# Minibinder design review: nucleoside-triphosphatase Calag_1190

The target is nucleoside-triphosphatase Calag_1190 from Caldisphaera.

Target sequence: MGINEKLNKSSISITGRPGVGKTTYALLLVEKLKSFQCKVKGFITKEIREGNTRIGFTVKDLSNDKQVVLASKNIKSTIRVGSYYLNEESFSFIIDILKNLNDSDVIVIDEIGPMELKINGFDNLLKNIIGKKPYIITFYYKLKEIRPDIYNLLNKGEIIELNFENRNKYMEKIDQYAKMIKDASLCH

Starting binder: MTEELREFARELEEYGEDDRDDYVVYFQYMLERTGLEKFREAFRLYGRRLFPNDPDGQALVRNV

Computed backbone of the complex, before any changes:
């Protein structure tokens, strides 16, 4: 088995509907990997809410906890996805994170989704990253339909289709998956 | 209305506003990529329900 095949088979992608817990699951894996003293780099996305209404998203750099608005219903910009306007200042923020992954043991990308896919250069950086290091990636549940080329890259590794019925079973696998990723990364 | 659209409508009825918003995003993306009339029809049908107080969103739906 080649090195790229081993890294893919020891990497995890998580998908599912909004609110099913993809980001939470990814972060539980990250915390376990940090307990193994793995260097984890990448970004995560969090919702911005006013009461029960989702009004936007922030993106946070896992290396330094800096964060910016990715998208919001309450801003105006030239790029609109659904009800959200993209904050173009977040584009360089994300691109810079993805260009500086070289010294990481494990890469985290939360999320490969319709907003991130509007960022010029995102998909090319992603294609250069997948298969070179162990990763934890979340992705939009319709990614296979909107970007089958990217889905096919992720499908060389394990894909977890998370839902409300199975998420407790996957919670029981956190230690197993974290160990698998650690062993592929050779964290010390 | 195709059976695919009826299934999406049933799903939208069961799941909350966030799911509905994500289907509009999906239809918008697929229309931009493919130009297929079924995605234009879906975007028009569901996008208007998510943009009741959003003149830019309403204009987007009208112009697809």
């Amino acid at each position: 088995m080649g090195i790229n095949e081993k890294l893919n088979k020891s990497s995890i992608s998580i998908t599912g509907r909004p609110g099913v817990g993809k980001t939470t699951y990814a972060l539980l894996l990250v915390e376990k990997l940090k307990s193994f003293q793995c260097k984890v780099k990448g970004f995560i996305t969090k919702e911005i809410r006013e009461g029960n209404t989702r009004i936007g998203f922030t993106v946070k750099d896992l290396s330094n906890d800096k964060q910016v608005v990715l998208a919001s219903k309450n801003i105006k910009s030239t790029i609109r996805v659904g009800s959200y306007y993209l904050n173009e200042e977040s584009f360089s923020f994300i691109i810079d994170i993805l260009k500086n992954l070289n010294d990481s043991d494990v890469i985290v990308i939360d999320e490969i989704g319709p907003m991130e896919l509007k960022i010029n250069g995102f998909d090319n950086l992603l294609k250069n990253i997948i298969g070179k290091k162990p990763y934890i990636i979340t992705f939009y549940y319709k990614l296979k339909e909107i970007r089958p080329d990217i889905y096919n890259l992720l499908n060389k590794g394990e894909i977890i289709e998370l839902n409300f019925e199975n998420r407790n079973k996957y919670m029981e696998k956190i230690d197993q998956y974290a160990k698998m990723i650690k062993d592929a990364s050779l964290c010390h | 209305m195709t059976e695919e659209l009826r299934e999406f409508a049933r799903e939208l009825e069961e799941y909350g506003e966030d799911d509905r918003d994500d289907y509009v995003v999906y239809f918008q993306y697929m229309l931009e990529r493919t130009g297929l009339e079924k995605f234009r029809e879906a975007f028009r049908l569901y996008g208007r329900r998510l943009f009741p107080n959003d003149p830019d969103g309403q204009a987007l739906v009208r112009n697809v």

Every structure and change in binding described here is a computed prediction, not a measurement.

## 1. Positions 29 and 60

The edits to the starting binder, our first reference, are tyrosine 29 to methionine and leucine 60 to phenylalanine. Tyr29, in helix 2, rests against the target's Pro114, Lys118 and Ile146, while Leu60, in helix 4, grazes the target's Arg80.

My read of the prediction is a probable gain in affinity. Met29 keeps the proline and isoleucine contacts but loses the lysine. Phe60 lies against Arg80, plausibly because a flat ring offers arginine more surface, though neither edit is isolated. This design becomes the reference.

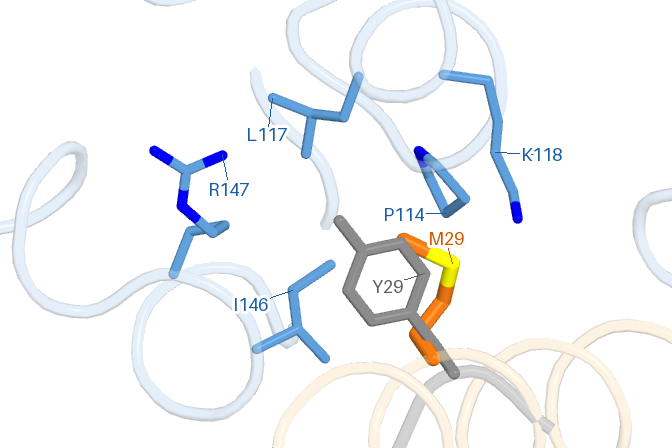
Tyrosine 29 to methionine beside the target's Pro114, Lys118 and Ile146, with the old side chain gray, the new one orange and target residues blue. In every panel, a dashed line is a polar contact in that particular model; some don't hold up in repeat predictions, and the text doesn't count them.

## 2. Positions 12 and 19

This design changes leucine 12 to tyrosine and aspartate 19 to glutamine. Leu12, in helix 1, has no lasting target contact; Asp19, in helix 2, forms a salt bridge with the target's Arg17.

The computed expectation is that the pair strengthens binding. Neither new residue holds onto the target, but the binder's Glu4 gains a salt bridge to target Lys142, and its Asp18 gains hydrogen bonds with target Arg54. The benefit may come from a small shift in how the binder sits. Both edits carry forward.

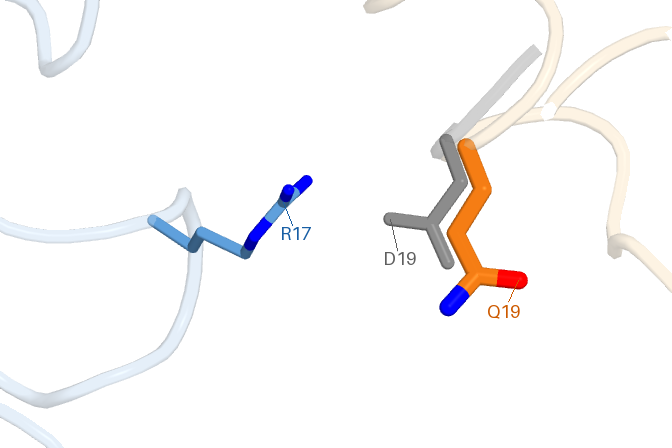
Aspartate 19 to glutamine, shown with the target's Arg17.

## 3. Positions 17, 18 and 23

Helix 2 takes three edits: glutamate 17 to proline, aspartate 18 to glycine and tyrosine 23 to tryptophan. On the target, Glu17 pairs with Lys73, Asp18 pairs with Arg49 and hydrogen-bonds with Arg54, and Tyr23 brushes Arg17.

Their predicted effect is to weaken binding greatly, and no reliable bound arrangement emerges. Two acids facing basic residues are gone, and proline and glycine could unsettle the helix, but the causes cannot be separated. The reference stands.

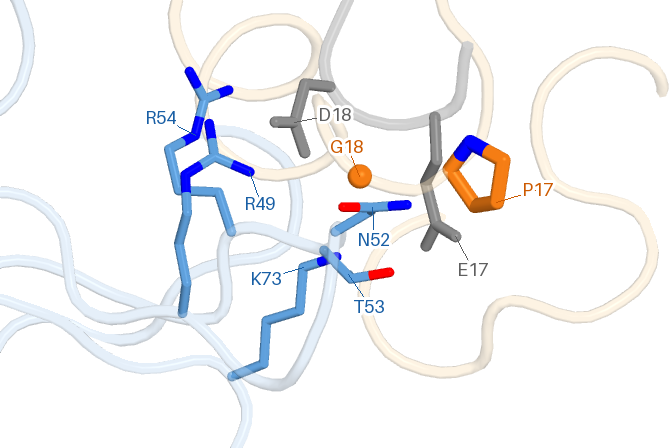
Aspartate 18 to glycine and glutamate 17 to proline, overlaid on the reference pose near the target's Arg49, Arg54 and Lys73.

## 4. Positions 4, 22 and 54

The edits are glutamate 4 to leucine, aspartate 22 to asparagine and aspartate 54 to lysine. All three acids form salt bridges to the target: Glu4 with Arg17 and Lys142, Asp22 with Arg54, and the loop residue Asp54 with Lys76 and Arg80. Asp22 also touches target Pro18.

Once these edits are made, the binder is expected to hold far more loosely, and its placement becomes uncertain. Removing three negative charges and adding a positive one probably suits this basic surface poorly. None is kept.

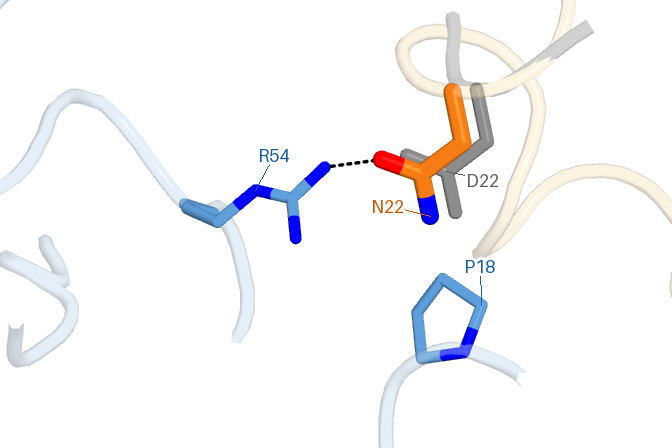
Aspartate 22 to asparagine, with the target's Pro18 and Arg54.

## 5. Positions 4 and 29

Here glutamate 4 goes to aspartate and methionine 29 to tyrosine. Glu4 bridges the target's Arg17 and Lys142, and Met29 sits against its Pro114 and Ile146.

The modelled complex is about as tight as the reference. The shorter Asp4 loses both salt bridges, while Tyr29 regains target Lys118 and hydrogen-bonds to the Pro114 backbone. A loss and a gain may cancel, or both may be small. The reference is unchanged.

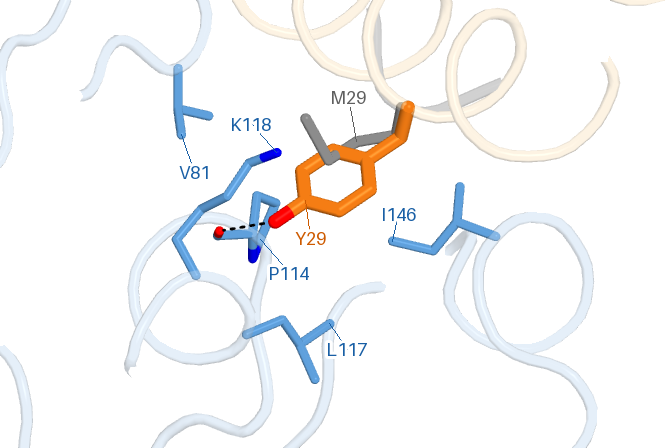
Methionine 29 to tyrosine among the target's Pro114, Lys118 and Ile146.

## 6. Positions 18 and 23

This design changes aspartate 18 to glutamine and tyrosine 23 to glutamine. Asp18 pairs with the target's Arg49 and both touches and hydrogen-bonds with its Arg54; Tyr23 only skims target Arg17.

With these installed, the binder is predicted to be inferior. Gln18 still leans on Arg54 but loses the salt bridge and hydrogen bonds, and Gln23 grazes target Lys142. Losing an acid between two arginines is a likely cost, although position 23 may contribute. Both edits are dropped.

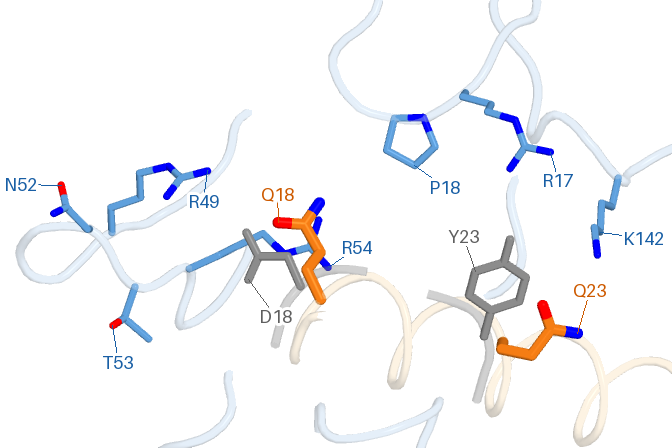
Aspartate 18 to glutamine and tyrosine 23 to glutamine, near the target's Arg17, Arg49, Arg54 and Lys142.

## 7. Positions 29, 50 and 51

The edits are methionine 29 to tyrosine, leucine 50 to valine and phenylalanine 51 to methionine. Met29 touches the target's Pro114 and Ile146. Leu50, in helix 3, has no steady contact, and Phe51, in the following loop, covers target Gly82 and Ser83.

I read the prediction as a likely gain in affinity. Tyr29 again adds the Pro114 backbone hydrogen bond and the Lys118 contact, Val50 grazes Ser83, and Met51 rests on it. The binder's Asp21 also gains a salt bridge to target Lys73. Tyrosine's combination of ring and hydroxyl may help, but the credit is shared. This design is the new reference.

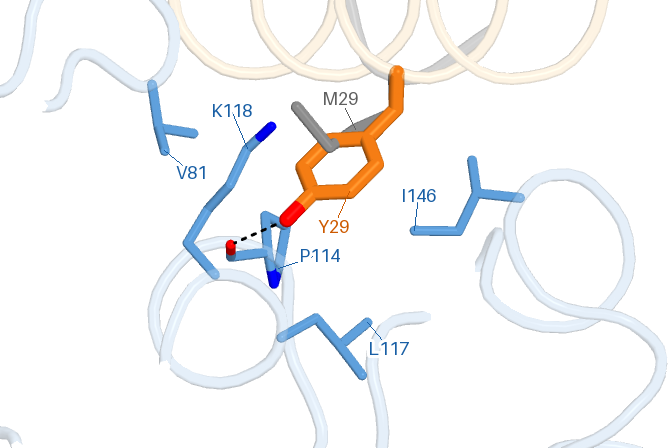
Methionine 29 to tyrosine, with the target's Val81, Pro114, Lys118 and Ile146.

## 8. Positions 33 and 56

Arginine 33 goes to leucine and aspartate 56 to tyrosine. Arg33, in helix 2, hydrogen-bonds to the backbone of target Glu145 and lies on Ile146. Asp56, in helix 4, pairs with target Lys76.

The computed expectation is that binding weakens sharply. Leu33 hardly reaches Glu145 or Ile146, and Tyr56 settles against target Arg80 without the salt bridge. Nonpolar contact apparently fails to replace these polar links, though either edit could dominate. The reference stays.

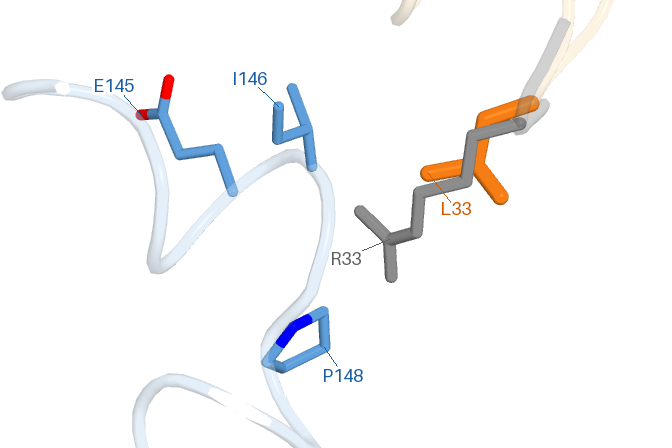
Arginine 33 to leucine beside the target's Glu145, Ile146 and Pro148.

## 9. Positions 23, 59 and 64

The edits are tyrosine 23 to phenylalanine, alanine 59 to arginine and valine 64 to alanine. Tyr23 brushes the target's Lys142, while Ala59, in helix 4, and the terminal Val64 make no stable target contact.

What they do to predicted binding is weaken it greatly. None of the new residues engages the target, so direct contacts explain little. Arg59 might disturb the fold or bring positive charge too near a basic surface. The edits are discarded.

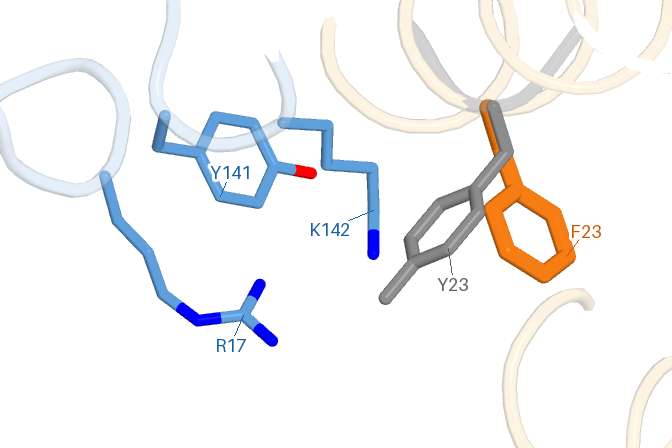
Tyrosine 23 to phenylalanine, with the target's Arg17, Tyr141 and Lys142.

## 10. Positions 51 and 56

This design changes methionine 51 to glutamate and aspartate 56 to tyrosine. Met51 rests on the target's Ser83, and Asp56 pairs with its Lys76.

With both made, the binder is modelled as holding much more loosely. Glu51 leaves the target surface. Tyr56 lies across target Lys76, Ser77, Thr78 and Tyr85, but this broader contact evidently does not offset the lost salt bridge, the change at 51, or both. Neither edit is kept.

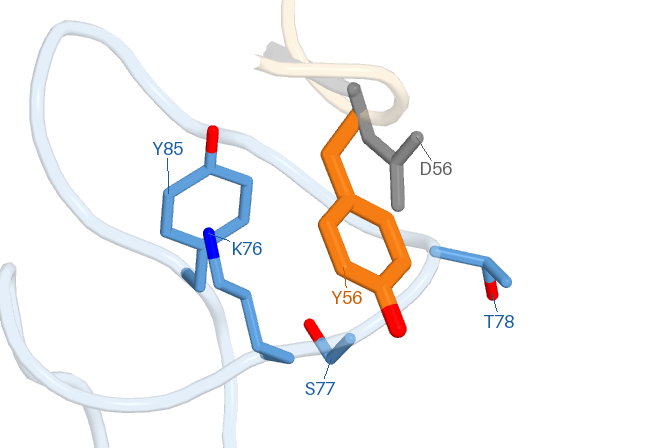
Aspartate 56 to tyrosine near the target's Lys76, Ser77, Thr78 and Tyr85, with the old binder overlaid on the new pose.

## 11. Positions 51 and 56

Now methionine 51 goes to lysine and aspartate 56 to tryptophan, replacing the same contacts with the target's Ser83 and Lys76.

The predicted complex is far less tight than the reference. Neither new side chain finds a steady partner, and the binder's Asp54 loses its hold on target Tyr85. Every design with an aromatic at 56 has fared badly, which suggests the acid matters, although each carries a second edit. The reference remains.

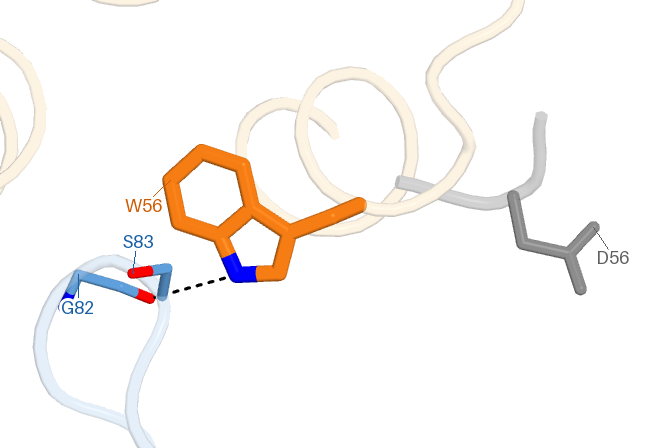
Aspartate 56 to tryptophan, with the target's Gly82 and Ser83 and the old binder overlaid on the new pose.

## 12. Position 22

The only edit is aspartate 22 to serine. Asp22, in helix 2, forms a salt bridge with the target's Arg54.

With serine installed, the predicted binder is much inferior and has no dependable docking position. The loss belongs to this one edit, probably because a short, neutral side chain cannot pair with the arginine. Asp22 stays.

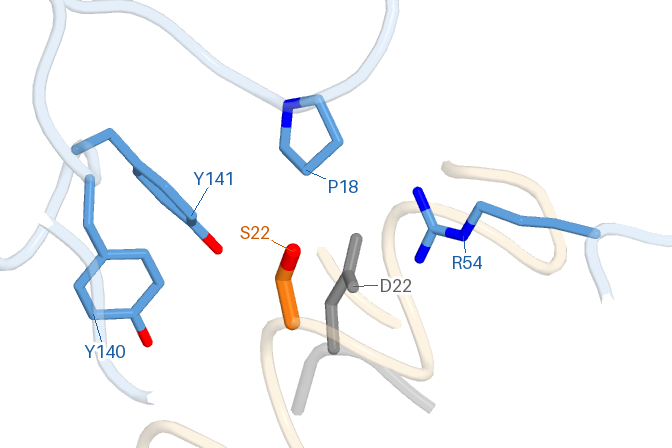
Aspartate 22 to serine, with the target's Pro18, Arg54 and Tyr140.

## 13. Position 23

Tyrosine 23 goes to phenylalanine alone. The tyrosine makes only glancing contact with the target's Lys142.

My read of the prediction is probably no real difference. Phe23 has no lasting contact, but there seems to have been little to lose. This points to the edits at 59 or 64, or the combination, for the loss in design 9. The reference keeps tyrosine.

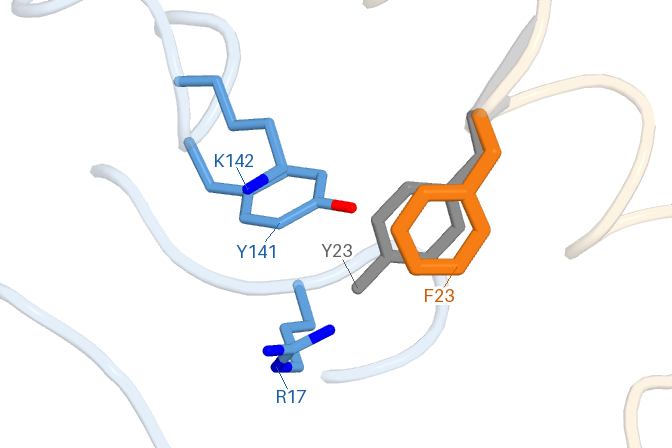
Tyrosine 23 to phenylalanine near the target's Arg17, Tyr141 and Lys142.

## 14. Position 36

The edit is leucine 36 to glutamate, in the loop after helix 2. Leu36 has no steady contact with the target.

The computed expectation is that it strengthens binding. Glu36 also stays clear of the target, but the binder's Glu11 now pairs with target Lys142, its Tyr15 meets Arg17 and its Gln19 meets Pro18, while a few other contacts lapse. Added negative charge or a subtle repositioning could be responsible. This design becomes the reference.

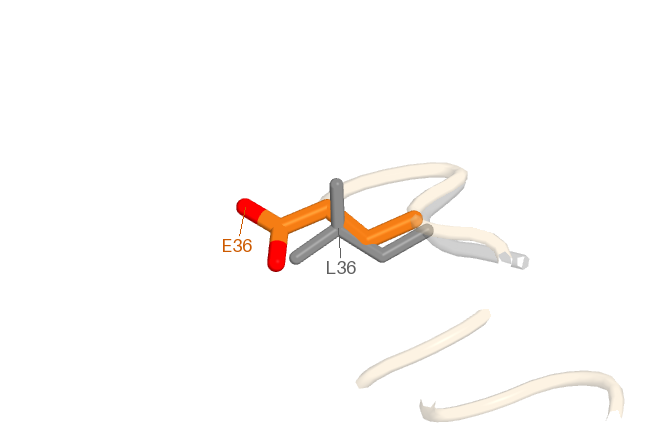
Leucine 36 to glutamate, with no target residue close enough to draw.

## 15. Position 23

Tyrosine 23 to phenylalanine is applied to the new reference, where Tyr23 rests against the target's Lys142.

Its predicted effect is to weaken binding. Phe23 loses that contact. Unlike in design 13, the tyrosine is well engaged here, which may be why removing its hydroxyl now has a cost. Tyr23 is retained.

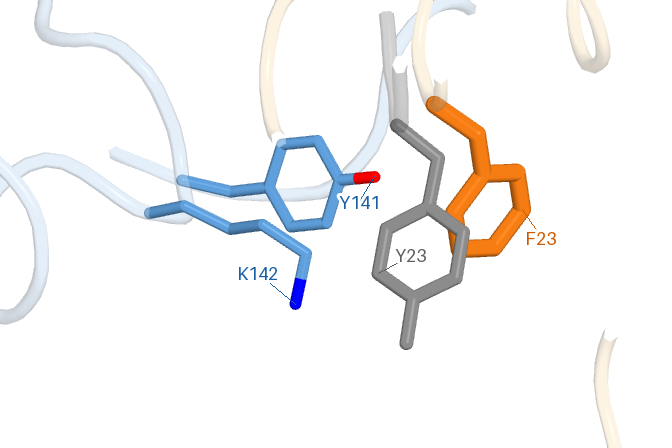
Tyrosine 23 to phenylalanine beside the target's Tyr141 and Lys142.

## 16. Positions 19, 46 and 64

The edits are glutamine 19 to glutamate, tyrosine 46 to phenylalanine and valine 64 to alanine. Gln19 touches the target's Pro18; Tyr46, in helix 3, and Val64 have no stable target contact.

Once they are made, the binder is expected to hold about as before. Glu19 keeps Pro18 and adds a salt bridge to target Arg17, while Phe46 and Ala64 remain unengaged. The binder's Glu11 and Asp21 lose their bridges to target Lys142 and Arg54, perhaps cancelling the gain. The reference stands.

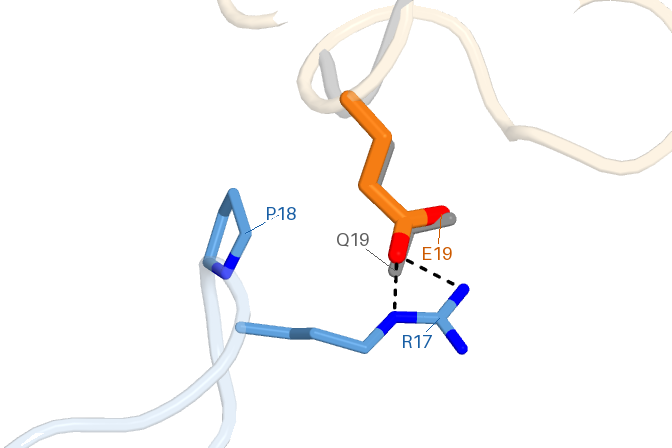
Glutamine 19 to glutamate, with the target's Arg17 and Pro18.

## 17. Position 22

Aspartate 22 goes to serine in the current reference. Asp22 pairs with the target's Arg54, touches its Pro18 and makes a backbone hydrogen bond with its Tyr140.

The modelled complex is much less tight than the reference. Ser22 preserves the Pro18 and Tyr140 contacts but loses the salt bridge. The binder's Asp21 also releases Arg54, and although Asp18 now pairs with it, that appears insufficient. As in design 12, the charge at 22 looks decisive, and the edit is dropped.

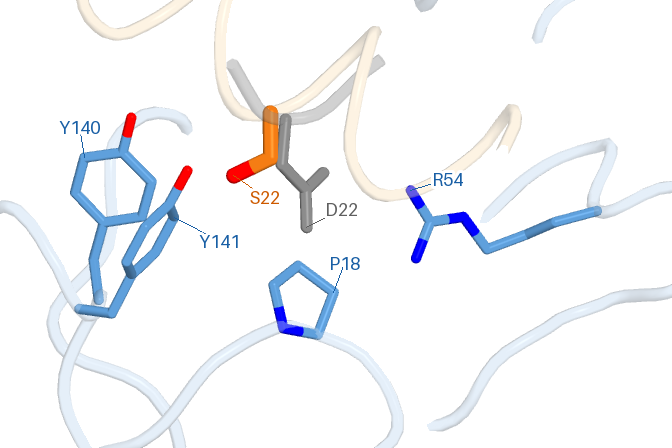
Aspartate 22 to serine among the target's Pro18, Arg54, Tyr140 and Tyr141.

## 18. Positions 17, 21 and 23

The edits are glutamate 17 to leucine, aspartate 21 to asparagine and tyrosine 23 to phenylalanine. On the target, Glu17 grazes Thr53, Asp21 pairs with Arg54 and hydrogen-bonds to Ser83 and Tyr84, and Tyr23 rests on Lys142.

With these installed, the binder is predicted to be far inferior. Leu17 makes no steady contact, Asn21 holds Ser83 but loses Arg54 and Tyr84, and Phe23 still touches Lys142. Removing two acids probably adds to the cost already seen for Phe23. None is kept.

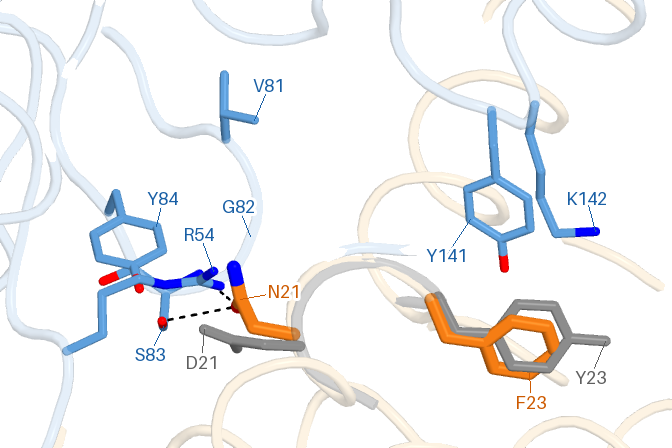
Aspartate 21 to asparagine and tyrosine 23 to phenylalanine, with the target's Arg54, Ser83, Tyr84 and Lys142.

## The resulting binder and what the target favors

The best binder is design 14: MTEELREFAREYEEYGEDQRDDYVVYFQYMLERTGEEKFREAFRLYGRRVMPNDPDGQAFVRNV

It differs from the start by Tyr12, Gln19, Glu36, Val50, Met51 and Phe60, with position 29 back at tyrosine. Its predicted binding is far better than the starting binder's, and its interface is modelled with confidence.

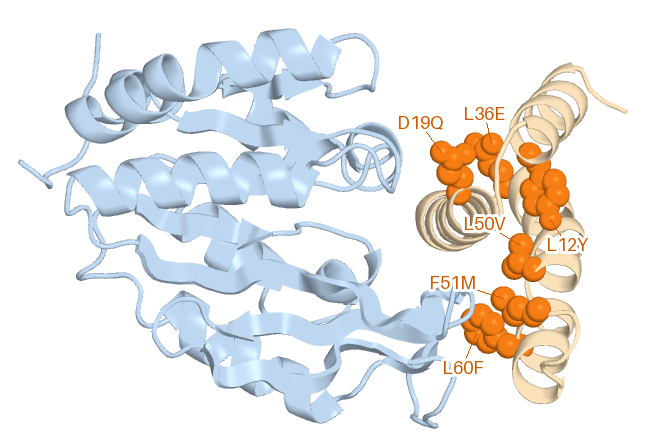
The whole final complex, with the target pale blue, the binder pale orange and side chains that differ from the start as orange spheres.

The predictions favor a binder whose helix 2 presents acids to the target's basic residues. The firmest case is Asp22 against target Arg54. Edits made in combination also support Asp18 against Arg49, Asp21 against Arg54, and, outside that helix, Asp54 against Arg80 and Asp56 against Lys76. Glutamate at 36 helps without direct contact.

Further along helix 2, the modelled interface relies on nonpolar surface. The binder's Val25, Tyr26, Tyr29 and Met30 cover the target's Val81, Pro114, Lys142, Glu145 and Ile146, although only position 29 was varied, and it accepts methionine too. Binder Gln28 and Arg33 hydrogen-bond to the target backbone, and Glu32 pairs with target Lys118. Tyrosine at 23, an uncharged side chain at 51 and phenylalanine at 60 suit the target's Lys142, Gly82 and Arg80, respectively.

Above all, the predictions argue against removing the acid at 22. With less certainty, they disfavor aromatics at 56, leucine at 33, a charge at 51, added positive charge, and proline or glycine at the start of helix 2. A new contact alone does not ensure better predicted binding, especially when it displaces a salt bridge.